# Fitting a nanobody to an M23 family peptidase

A lone tyrosine stands among the valines, leucines and charged residues of a binding site formed largely by strands. The site belongs to the target, an M23 family peptidase from Brumimicrobium (possibly one domain of it), and the binder is a nanobody. All structures and binding effects described here are computed, and none is measured.

Target sequence: MRIITFLSFYLIIFTGFAQQDSLIEVNIEDSVLTTEFEEKKGRLIVPAKSYISLDVCCVEQYNQKLKENSFSTRNPKEEILKVTCKENTQAISVADGKVALVLKTEGAYTVVIKHGKYGAVYSNLESVSVKEGEDVNEKQDIGVVKTKNLNTVLNYELYFKGNKMKVANWIKID

Starting nanobody: QVQLVETGGGLVQPGGSLRLSCTASGFNFSTQWLTWYRQAPGKQRELVAVILYDENKKNYTDSVRGRFTISRDNTKNMVYLQMNSLKPEDTAVYYCNVLFNDSWGQGTQVTVSS

Modelled complex:
């Protein structure tokens, strides 16, 4: 109890002086968030408070078809995790991070969250509960998944330094 | 290897227009979120605009909303920034990038003289 209170008090007092070293601390924090995110590989939480099903099969089948036909094709949505949910399901942040962007287009929201050098994209939200620049915690609600034509599907993408990642390597899918 | 090349900068008077262009070698833009940033002398680089691989999904920083338009041409592997009603505070080096990439091109200088 006393140690936890002391650490909280130390952080509050140190904030004023640490502003002069904020560039160094930001670089350290970015590295820590990156390392913490990397430790979640293979066990990252699903980005919804609850779900019915997950689908990421298109990425691997797509690669096999490319090899068989020797054609280059573009299908970025097949690298997207699709999380089928019940109506009014909350999308949640999969890790500690910072909201980089909140977009609204065609009646749906997209939220971008950075986790150090990693980035996550949450699409097809009907409402959001976060704002640009906000720090978020793992499992924090970020918005309500949009329902269209009796389908409630959250779309999720993961990036590292501009490269789209295979979500199946990060989230345990059975 | 991603190499980003920005063009179209120049000197314009307040109220003028410029159209910036960007291409890349080393990857196909059509599968990426594309961005424009700017950096004024002595300031941090700041996001200006973003466009998703669905070209109808775009956003802007507040200071340029309604004046700048981001667009993409996937057949030419290009991203554009149409800048209208330019102001002296828009003076900066402008950079394109893909979302979350931390490597940068040389940028293109935009100067709005009063």
């Amino acid at each position: 109890m006393r140690i936890i209170t002391f650490l909280s008090f130390y952080l509050i007092i140190f904030t004023g002086f640490a502003q002069q070293d904020s560039l160094i601390e930001v670089n350290i924090e970015d590295s820590v968030l990156t390392t913490e995110f990397e430790e979640k590989k293979g066990r990252l939480i699903v980005p919804a408070k609850s779900y019915i099903s997950l689908d990421v099969c298109c990425v691997e089948q797509y690669n096999q078809k490319l090899k068989e036909n020797s054609f280059s094709t573009r299908n970025p949505k097949e690298e997207i995790l699709k999380v089928t949910c019940k109506e009014n399901t909350q999308a949640i942040s999969v890790a500690d991070g910072k909201v980089a962007l909140v977009l609204k287009t065609e009646g749906a929201y997209t939220v971008v969250i950075k986790h150090g050098k990693y980035g996550a994209v949450y699409s097809n939200l009907e409402s959001v509960s976060v704002k640009e620049g906000e720090d978020v915690n793992e499992k924090q609600d970020i918005g309500v998944v949009k329902t269209k034509n009796l389908n409630t599907v959250l779309n999720y993408e993961l990036y590292f330094k501009g490269n789209k990642m295979k979500v199946a390597n990060w989230i345990k899918i059975d | 290897q991603v190499q980003l090349v920005e063009t179209g900068g120049g000197l314009v008077q307040p109220g003028g227009s410029l159209r910036l262009s960007c291409t890349a070698s080393g990857f196909n833009f059509s599968t990426q979120w594309l961005t424009w940033y700017r950096q004024a002398p002595g300031k941090q680089r700041e996001l200006v605009a973003v466009i998703l691989y669905d070209e109808n999904k775009k956003n802007y920083t507040d200071s340029v909303r309604g004046r700048f338009t981001i667009s993409r041409d996937n057949t030419k592997n290009m991203v554009y920034l149409q800048m209208n009603s330019l102001k002296p505070e828009d003076t900066a080096v402008y950079y394109c990038n893909v979302l979350f990439n931390d490597s940068w091109g040389q940028g293109t200088q935009v100067t709005v003289s009063s």

Residues are numbered sequentially along each chain, not by an antibody scheme. Each trial makes substitutions in the template, the best nanobody so far.

## Trial 1

Binder Lys57, in CDR2, rests against target Thr105. What does changing Lys57 to Leu do?

Prediction: The substitution is computed to be neutral, and the template stays. Leucine leans on target Glu106 instead, so the lysine's charge seems dispensable.

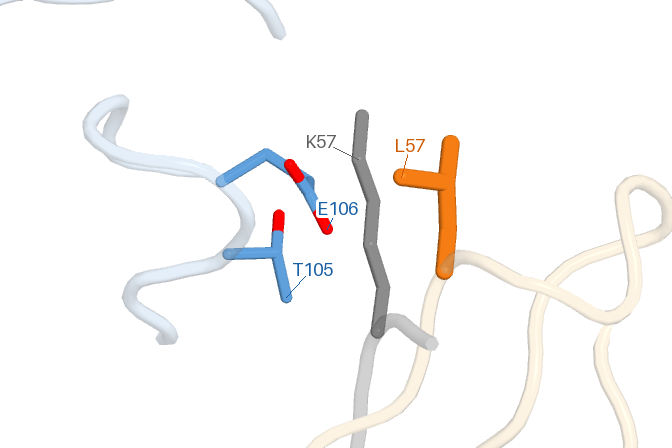
Lys57 to Leu, with the old side chain gray, the new one orange, and target Thr105 and Glu106 blue. The close-ups each come from a single predicted structure, whose polar contacts are dashed; some don't hold up in repeat predictions, and the text doesn't count them.

## Trial 2

In CDR1, binder Trp33 covers target Leu103, Thr110, Val112 and Val121, while binder Lys57 meets target Thr105. How do Trp33 to Ser and Lys57 to Gly fare together?

Prediction: The pair is computed to be unfavorable. The serine only grazes target Tyr159, and the glycine Thr105. The binder shifts, bringing its Thr31 against target Val59. Lost nonpolar contact is a plausible cause, though neither substitution is isolated.

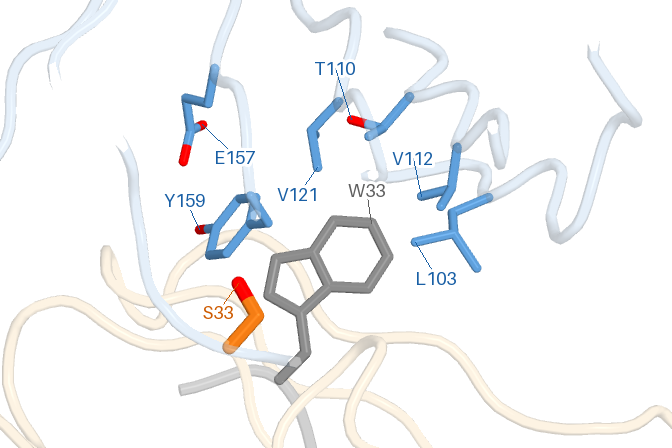
Trp33 to Ser, with target Leu103, Thr110, Val112, Val121 and Tyr159.

## Trial 3

Binder Phe100, in CDR3, sits among target Val112, Lys114, Gly119 and Tyr159, with a backbone-to-backbone hydrogen bond to Gly162. What follows from Phe100 to Trp?

Prediction: The computed effect is unfavorable. Tryptophan lies against target Val121, Tyr159 and Gly162 without the backbone bond. The binder moves and its Tyr53 loses target Glu157, suggesting that the double ring is too large for this spot.

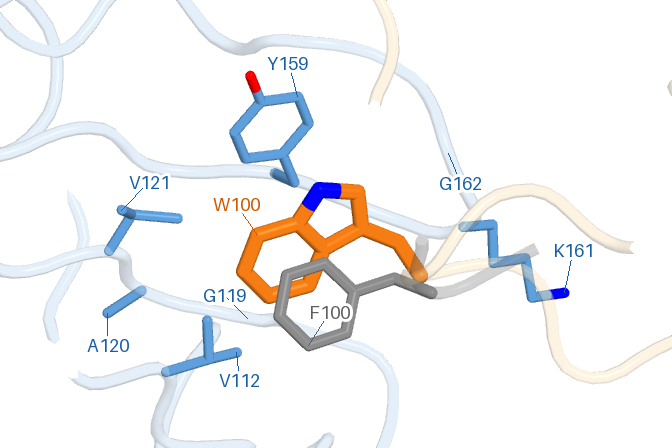
Phe100 to Trp, with target Val112, Val121, Tyr159 and Gly162.

## Trial 4

Binder Asn59, in CDR2, lies against target Leu103. What is the effect of Asn59 to His?

Prediction: Histidine is computed to be favorable and enters the template. Its partner is still target Leu103. The flat ring may cover that nonpolar side chain better than a small amide does.

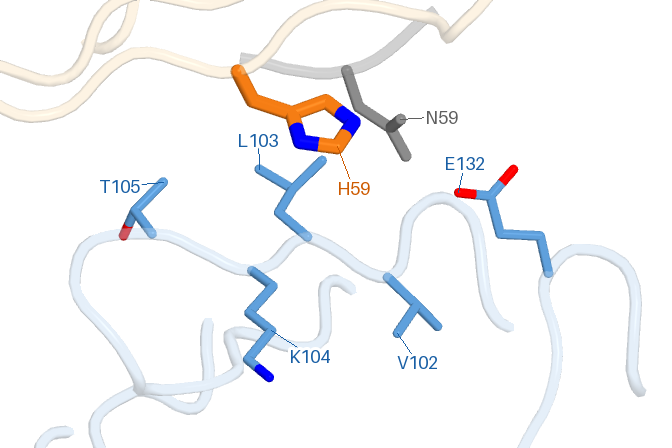
Asn59 to His, with target Leu103, Lys104 and Thr105.

## Trial 5

In this template, binder Thr31 of CDR1 touches target Val59 and Glu78, hydrogen bonding to the latter. How does Thr31 to Val compare?

Prediction: It is computed to be about equal and is not kept. Valine, similar in size but lacking a hydroxyl, only brushes target Asn75. The bond to Glu78 apparently contributes little.

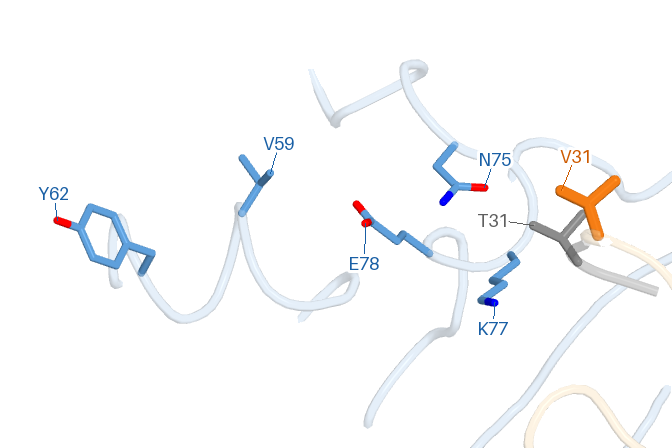
Thr31 to Val, with target Val59, Asn75 and Glu78.

## Trial 6

Binder His59 contacts target Leu103, and binder Phe100 now contacts target Val112, Lys114, Gly119, Ala120, Val121 and Tyr159. What comes of His59 to Ile with Phe100 to Thr?

Prediction: Together they are computed to be unfavorable. Isoleucine reaches target Leu103 and Thr105, while threonine touches Gly119 and Tyr159 and has a backbone hydrogen bond with Lys114. Binder Val98 meets target Gly162, and binder Asp102 forms a salt bridge with target Lys114. These gains may not repay the ring's lost contact with the target valines, but either substitution could be responsible.

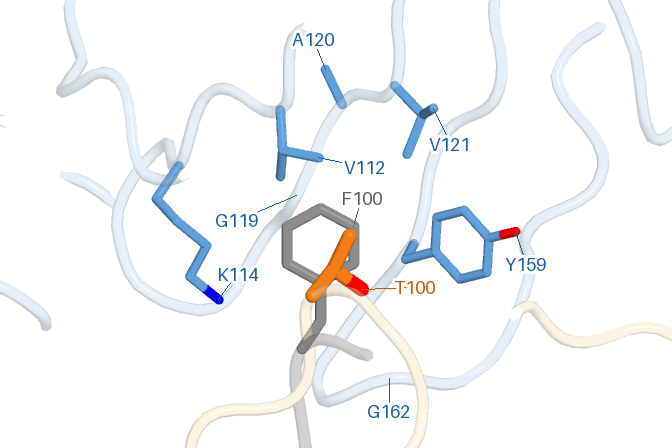
Phe100 to Thr, with target Val112, Lys114, Gly119 and Tyr159.

## Trial 7

Binder Lys58, in CDR2, skims target Thr105, while binder Phe100 occupies the patch around target Val112 and Tyr159. How do Lys58 to Gln and Phe100 to Leu fare?

Prediction: This pair is computed to be favorable, and both carry forward. Glutamine lightly touches target Lys104 and Thr105. Leucine fits against target Val112, Lys114, Gly119 and Tyr159, its backbone bonded to that of Gly162. The binder resettles, with its Val50 on target Leu103. A compact nonpolar side chain may seat CDR3 better, although the credit belongs to the pair.

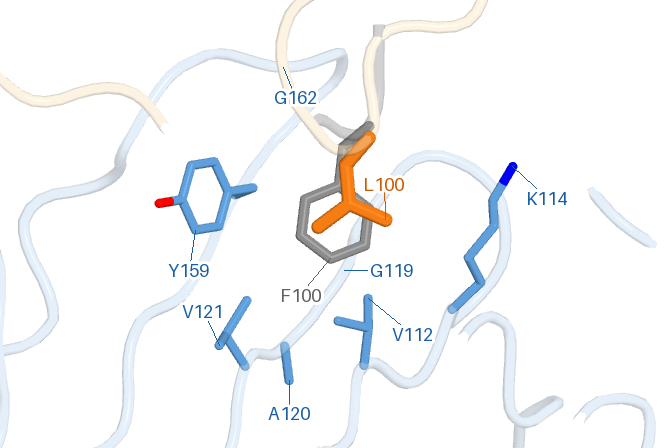
Phe100 to Leu, with target Val112, Lys114, Tyr159 and Gly162.

## Trial 8

Binder Asn101, in CDR3, makes only glancing contact with target Lys161 and Gly162. What does Asn101 to Phe do?

Prediction: It is computed to be strongly unfavorable. The ring rests on target Lys161, and binder Asp102 gains a salt bridge with target Lys114 but also nears target Asp30. Repulsion between the aspartates may contribute, though the contacts hardly explain so large a loss.

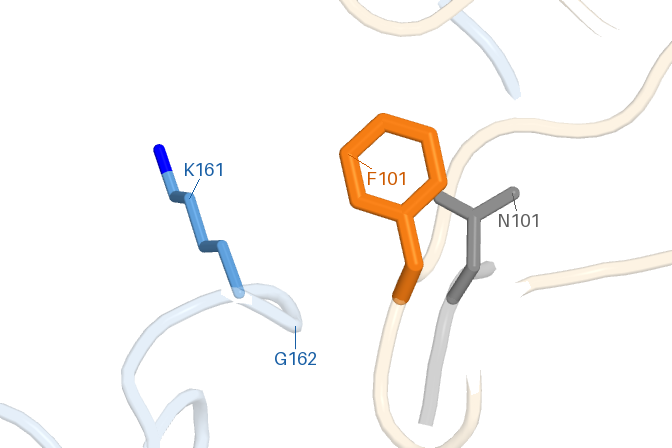
Asn101 to Phe, with target Lys161 and Gly162.

## Trial 9

Binder Ser30, in CDR1, has no lasting contact with the target. What happens with Ser30 to Asn?

Prediction: The computed effect is neutral, so serine remains. Asparagine finds no steady partner either, which probably explains the indifference.

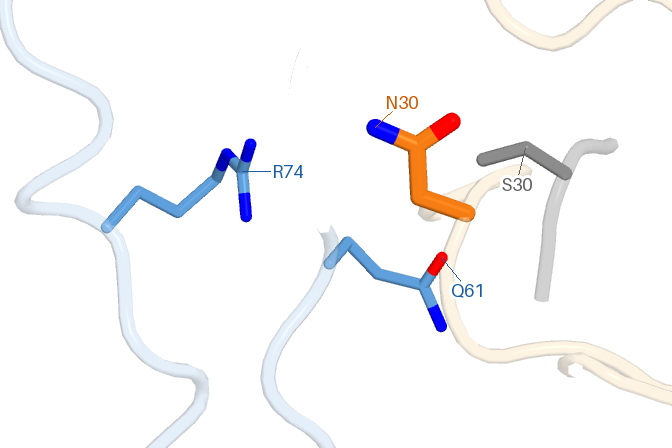
Ser30 to Asn, with target Gln61 and Arg74.

## Trial 10

Binder Thr31 now grazes target Lys164, and binder Leu100 meets target Val112, Lys114, Gly119 and Tyr159. What results from Thr31 to His with Leu100 to Met?

Prediction: The combination is computed to be unfavorable. Histidine touches and hydrogen bonds to target Glu78, and binder Leu99 reaches target Tyr159. Methionine keeps leucine's contacts except target Val112. An unbranched chain may fill that spot less well, but the histidine could also carry the cost.

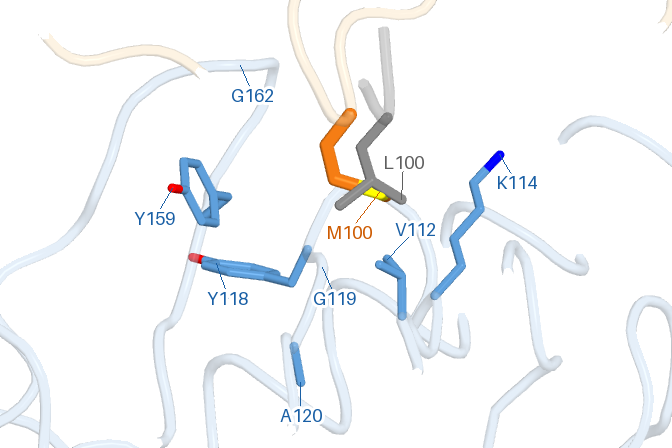
Leu100 to Met, with target Val112, Lys114, Gly119 and Tyr159.

## Trial 11

Binder Val98, in CDR3, only just reaches target Gly162. How does Val98 to Ser fare?

Prediction: Serine is computed to be unfavorable. The faint contact persists, yet the binder changes position. Valine may support the shape of CDR3, a role that target contacts would not reveal.

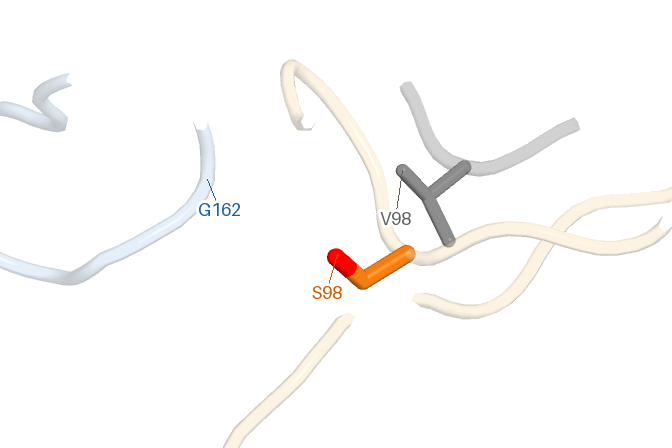
Val98 to Ser, with target Gly162.

## Trial 12

Binder Tyr53, in CDR2, hydrogen bonds to target Glu157. What is the effect of Tyr53 to Glu?

Prediction: The substitution is computed to be unfavorable. A likely repulsion between neighboring negative charges replaces the hydrogen bond. Binder His59 also loses a bond to the backbone of target Lys104.

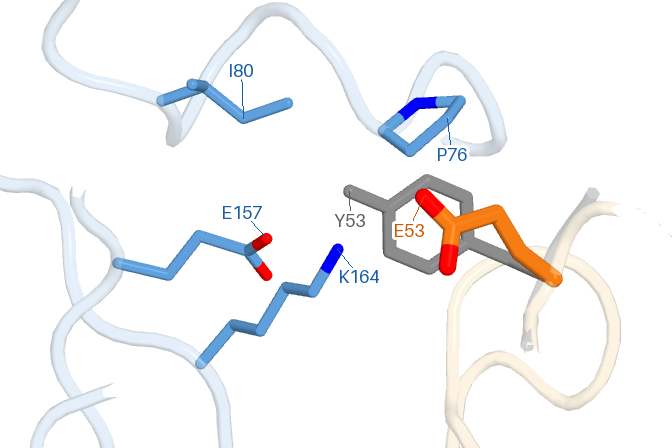
Tyr53 to Glu, with target Glu157 and Lys164.

## Trial 13

Binder Asn28, in CDR1, brushes target Lys77, and binder Leu100 lies among target Val112, Lys114, Gly119 and Tyr159. What do Asn28 to Tyr and Leu100 to Lys do together?

Prediction: They are computed to be strongly unfavorable, and the binder can no longer be placed reliably on the target. A positive charge in a largely nonpolar spot beside target Lys114 is a reasonable suspect, but the tyrosine cannot be cleared.

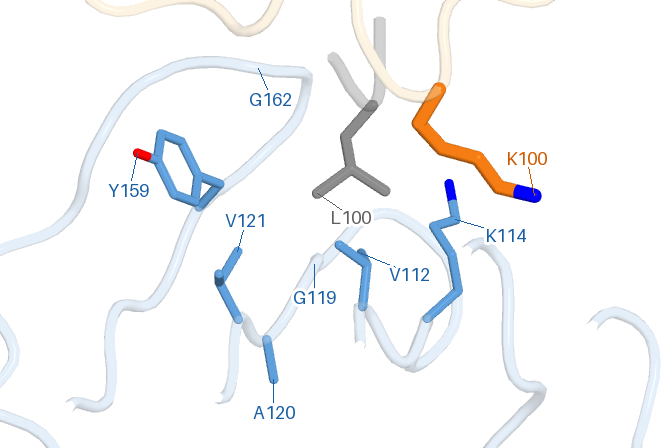
Leu100 to Lys, with target Val112, Lys114 and Tyr159.

## Trial 14

The template retains the hydrogen bond from its Tyr53 to target Glu157. How does Tyr53 to Ser compare?

Prediction: The computed outcome is unfavorable. Serine makes no consistent contact with the target. It has a hydroxyl, as tyrosine does, but presumably lacks the reach to use it.

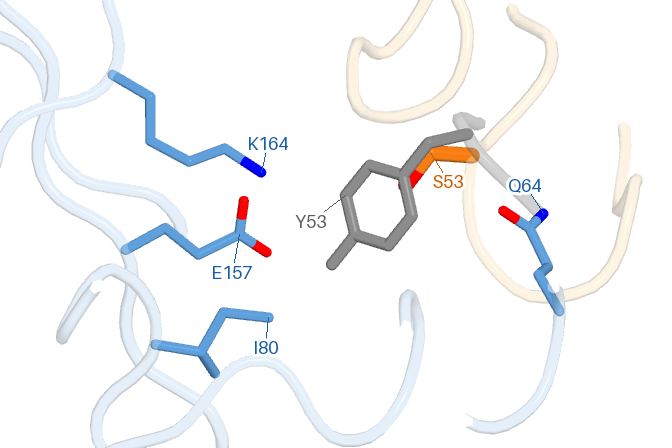
Tyr53 to Ser, with target Ile80, Glu157 and Lys164.

## Trial 15

Binder Trp33 now lies across target Leu103, Thr110 and Val121. What follows from Trp33 to Ile?

Prediction: Isoleucine is computed to be favorable and joins the template. It merely grazes target Val121, and binder Leu47, Lys57 and Asp102 lose their respective contacts with target Leu101, Glu106 and Lys117. The contacts do not explain the gain. Perhaps a medium-sized nonpolar side chain lets its neighbors settle while still supporting them.

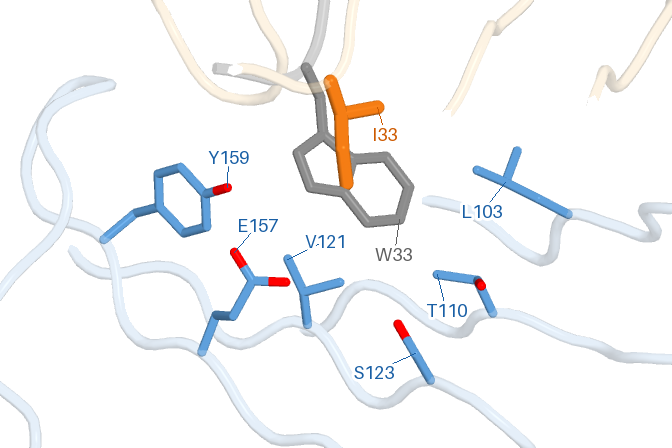
Trp33 to Ile, with target Leu103, Thr110 and Val121.

## Trial 16

Binder Thr31 now rests on target Val59, and its backbone hydrogen bonds to target Lys164. What does Thr31 to Pro do?

Prediction: Proline is computed to be unfavorable. It keeps both interactions and adds contact with target Glu78, so the cause may lie elsewhere, perhaps in its ring constraining CDR1. Binder Lys57 also parts from target Thr105.

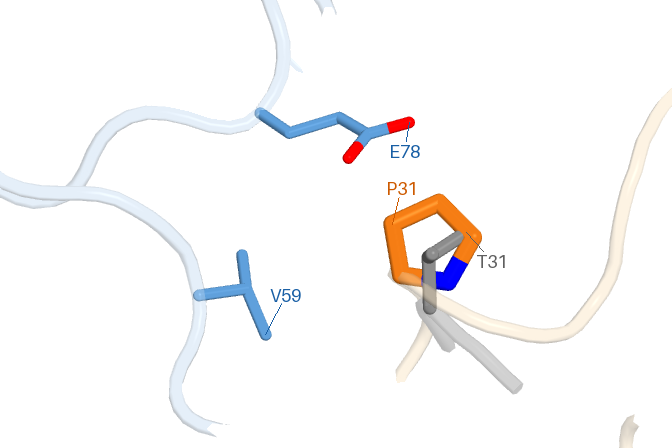
Thr31 to Pro, with target Val59 and Glu78.

## Trial 17

Binder Leu100 still touches target Val112, Lys114, Gly119 and Tyr159 and bonds to the Gly162 backbone. How does Leu100 to His fare?

Prediction: The change is computed to be unfavorable. Histidine keeps all of these except target Lys114, which forms a salt bridge with binder Asp102 instead. It also hydrogen bonds to the backbone of target Ala120. Burying a polar ring may cost more than the new bonds return.

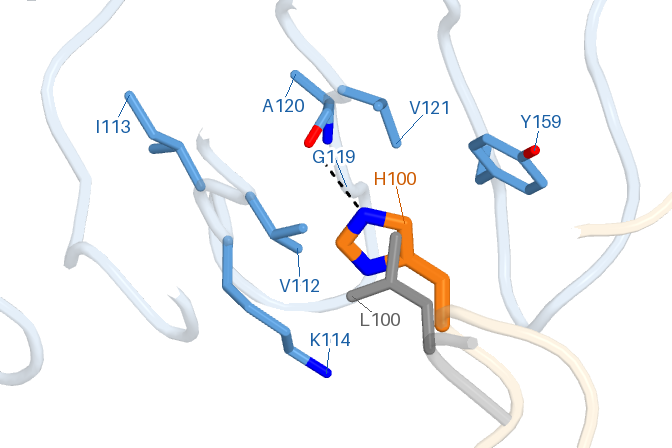
Leu100 to His, with target Val112, Lys114, Ala120 and Tyr159.

## Trial 18

Binder Ile33 has only a light contact with target Val121. What comes of Ile33 to Ala?

Prediction: Alanine is computed to be strongly unfavorable. It holds no steady target contact, while binder Leu52 loses target Thr105 and binder Leu99 loses target Val112. Bulk at position 33 therefore appears to brace the neighboring loops.

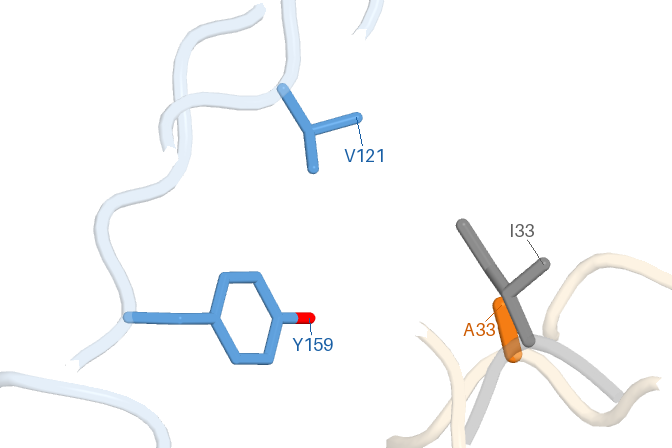
Ile33 to Ala, with target Val121 and Tyr159.

## What the target wants

The best design is the template from trial 15, carrying Trp33 to Ile, Lys58 to Gln, Asn59 to His and Phe100 to Leu. It is computed to be far more favorable than the start, with a confidently predicted interface.

Final nanobody: QVQLVETGGGLVQPGGSLRLSCTASGFNFSTQILTWYRQAPGKQRELVAVILYDENKQHYTDSVRGRFTISRDNTKNMVYLQMNSLKPEDTAVYYCNVLLNDSWGQGTQVTVSS

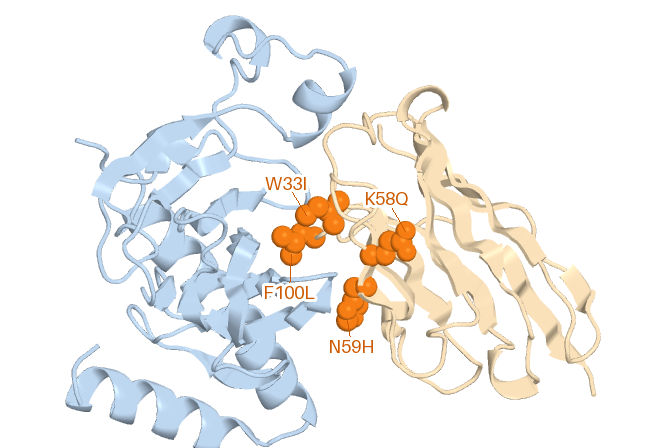
The final complex, with the target pale blue, the binder pale orange, and side chains that differ from the start as orange spheres.

In CDR3, the predictions favor a compact nonpolar leucine at binder position 100, set against target Val112, Lys114, Gly119 and Tyr159 and bonded through its backbone to Gly162. Binder Leu99 adds cover for target Val112. In CDR2, they favor tyrosine at 53, long enough to hydrogen bond to target Glu157, Tyr159 and Lys164, and histidine at 59, which rests on target Leu103 and bonds to the Lys104 backbone. Binder Val50 also meets target Leu103, while binder Leu52 and Lys57 flank target Thr105. In CDR1, they favor isoleucine at 33, apparently as a support, with binder Thr31 reaching target Val59 and Lys164.

The predictions disfavor tryptophan or histidine at binder position 100, and threonine, methionine and lysine there fare poorly in paired substitutions. They also weigh against an acidic or short side chain at 53, a very small one at 33, proline at 31, serine at 98 and phenylalanine at 101. Added contacts do not ensure better predicted binding, and a residue that scarcely meets the target can still be costly to replace.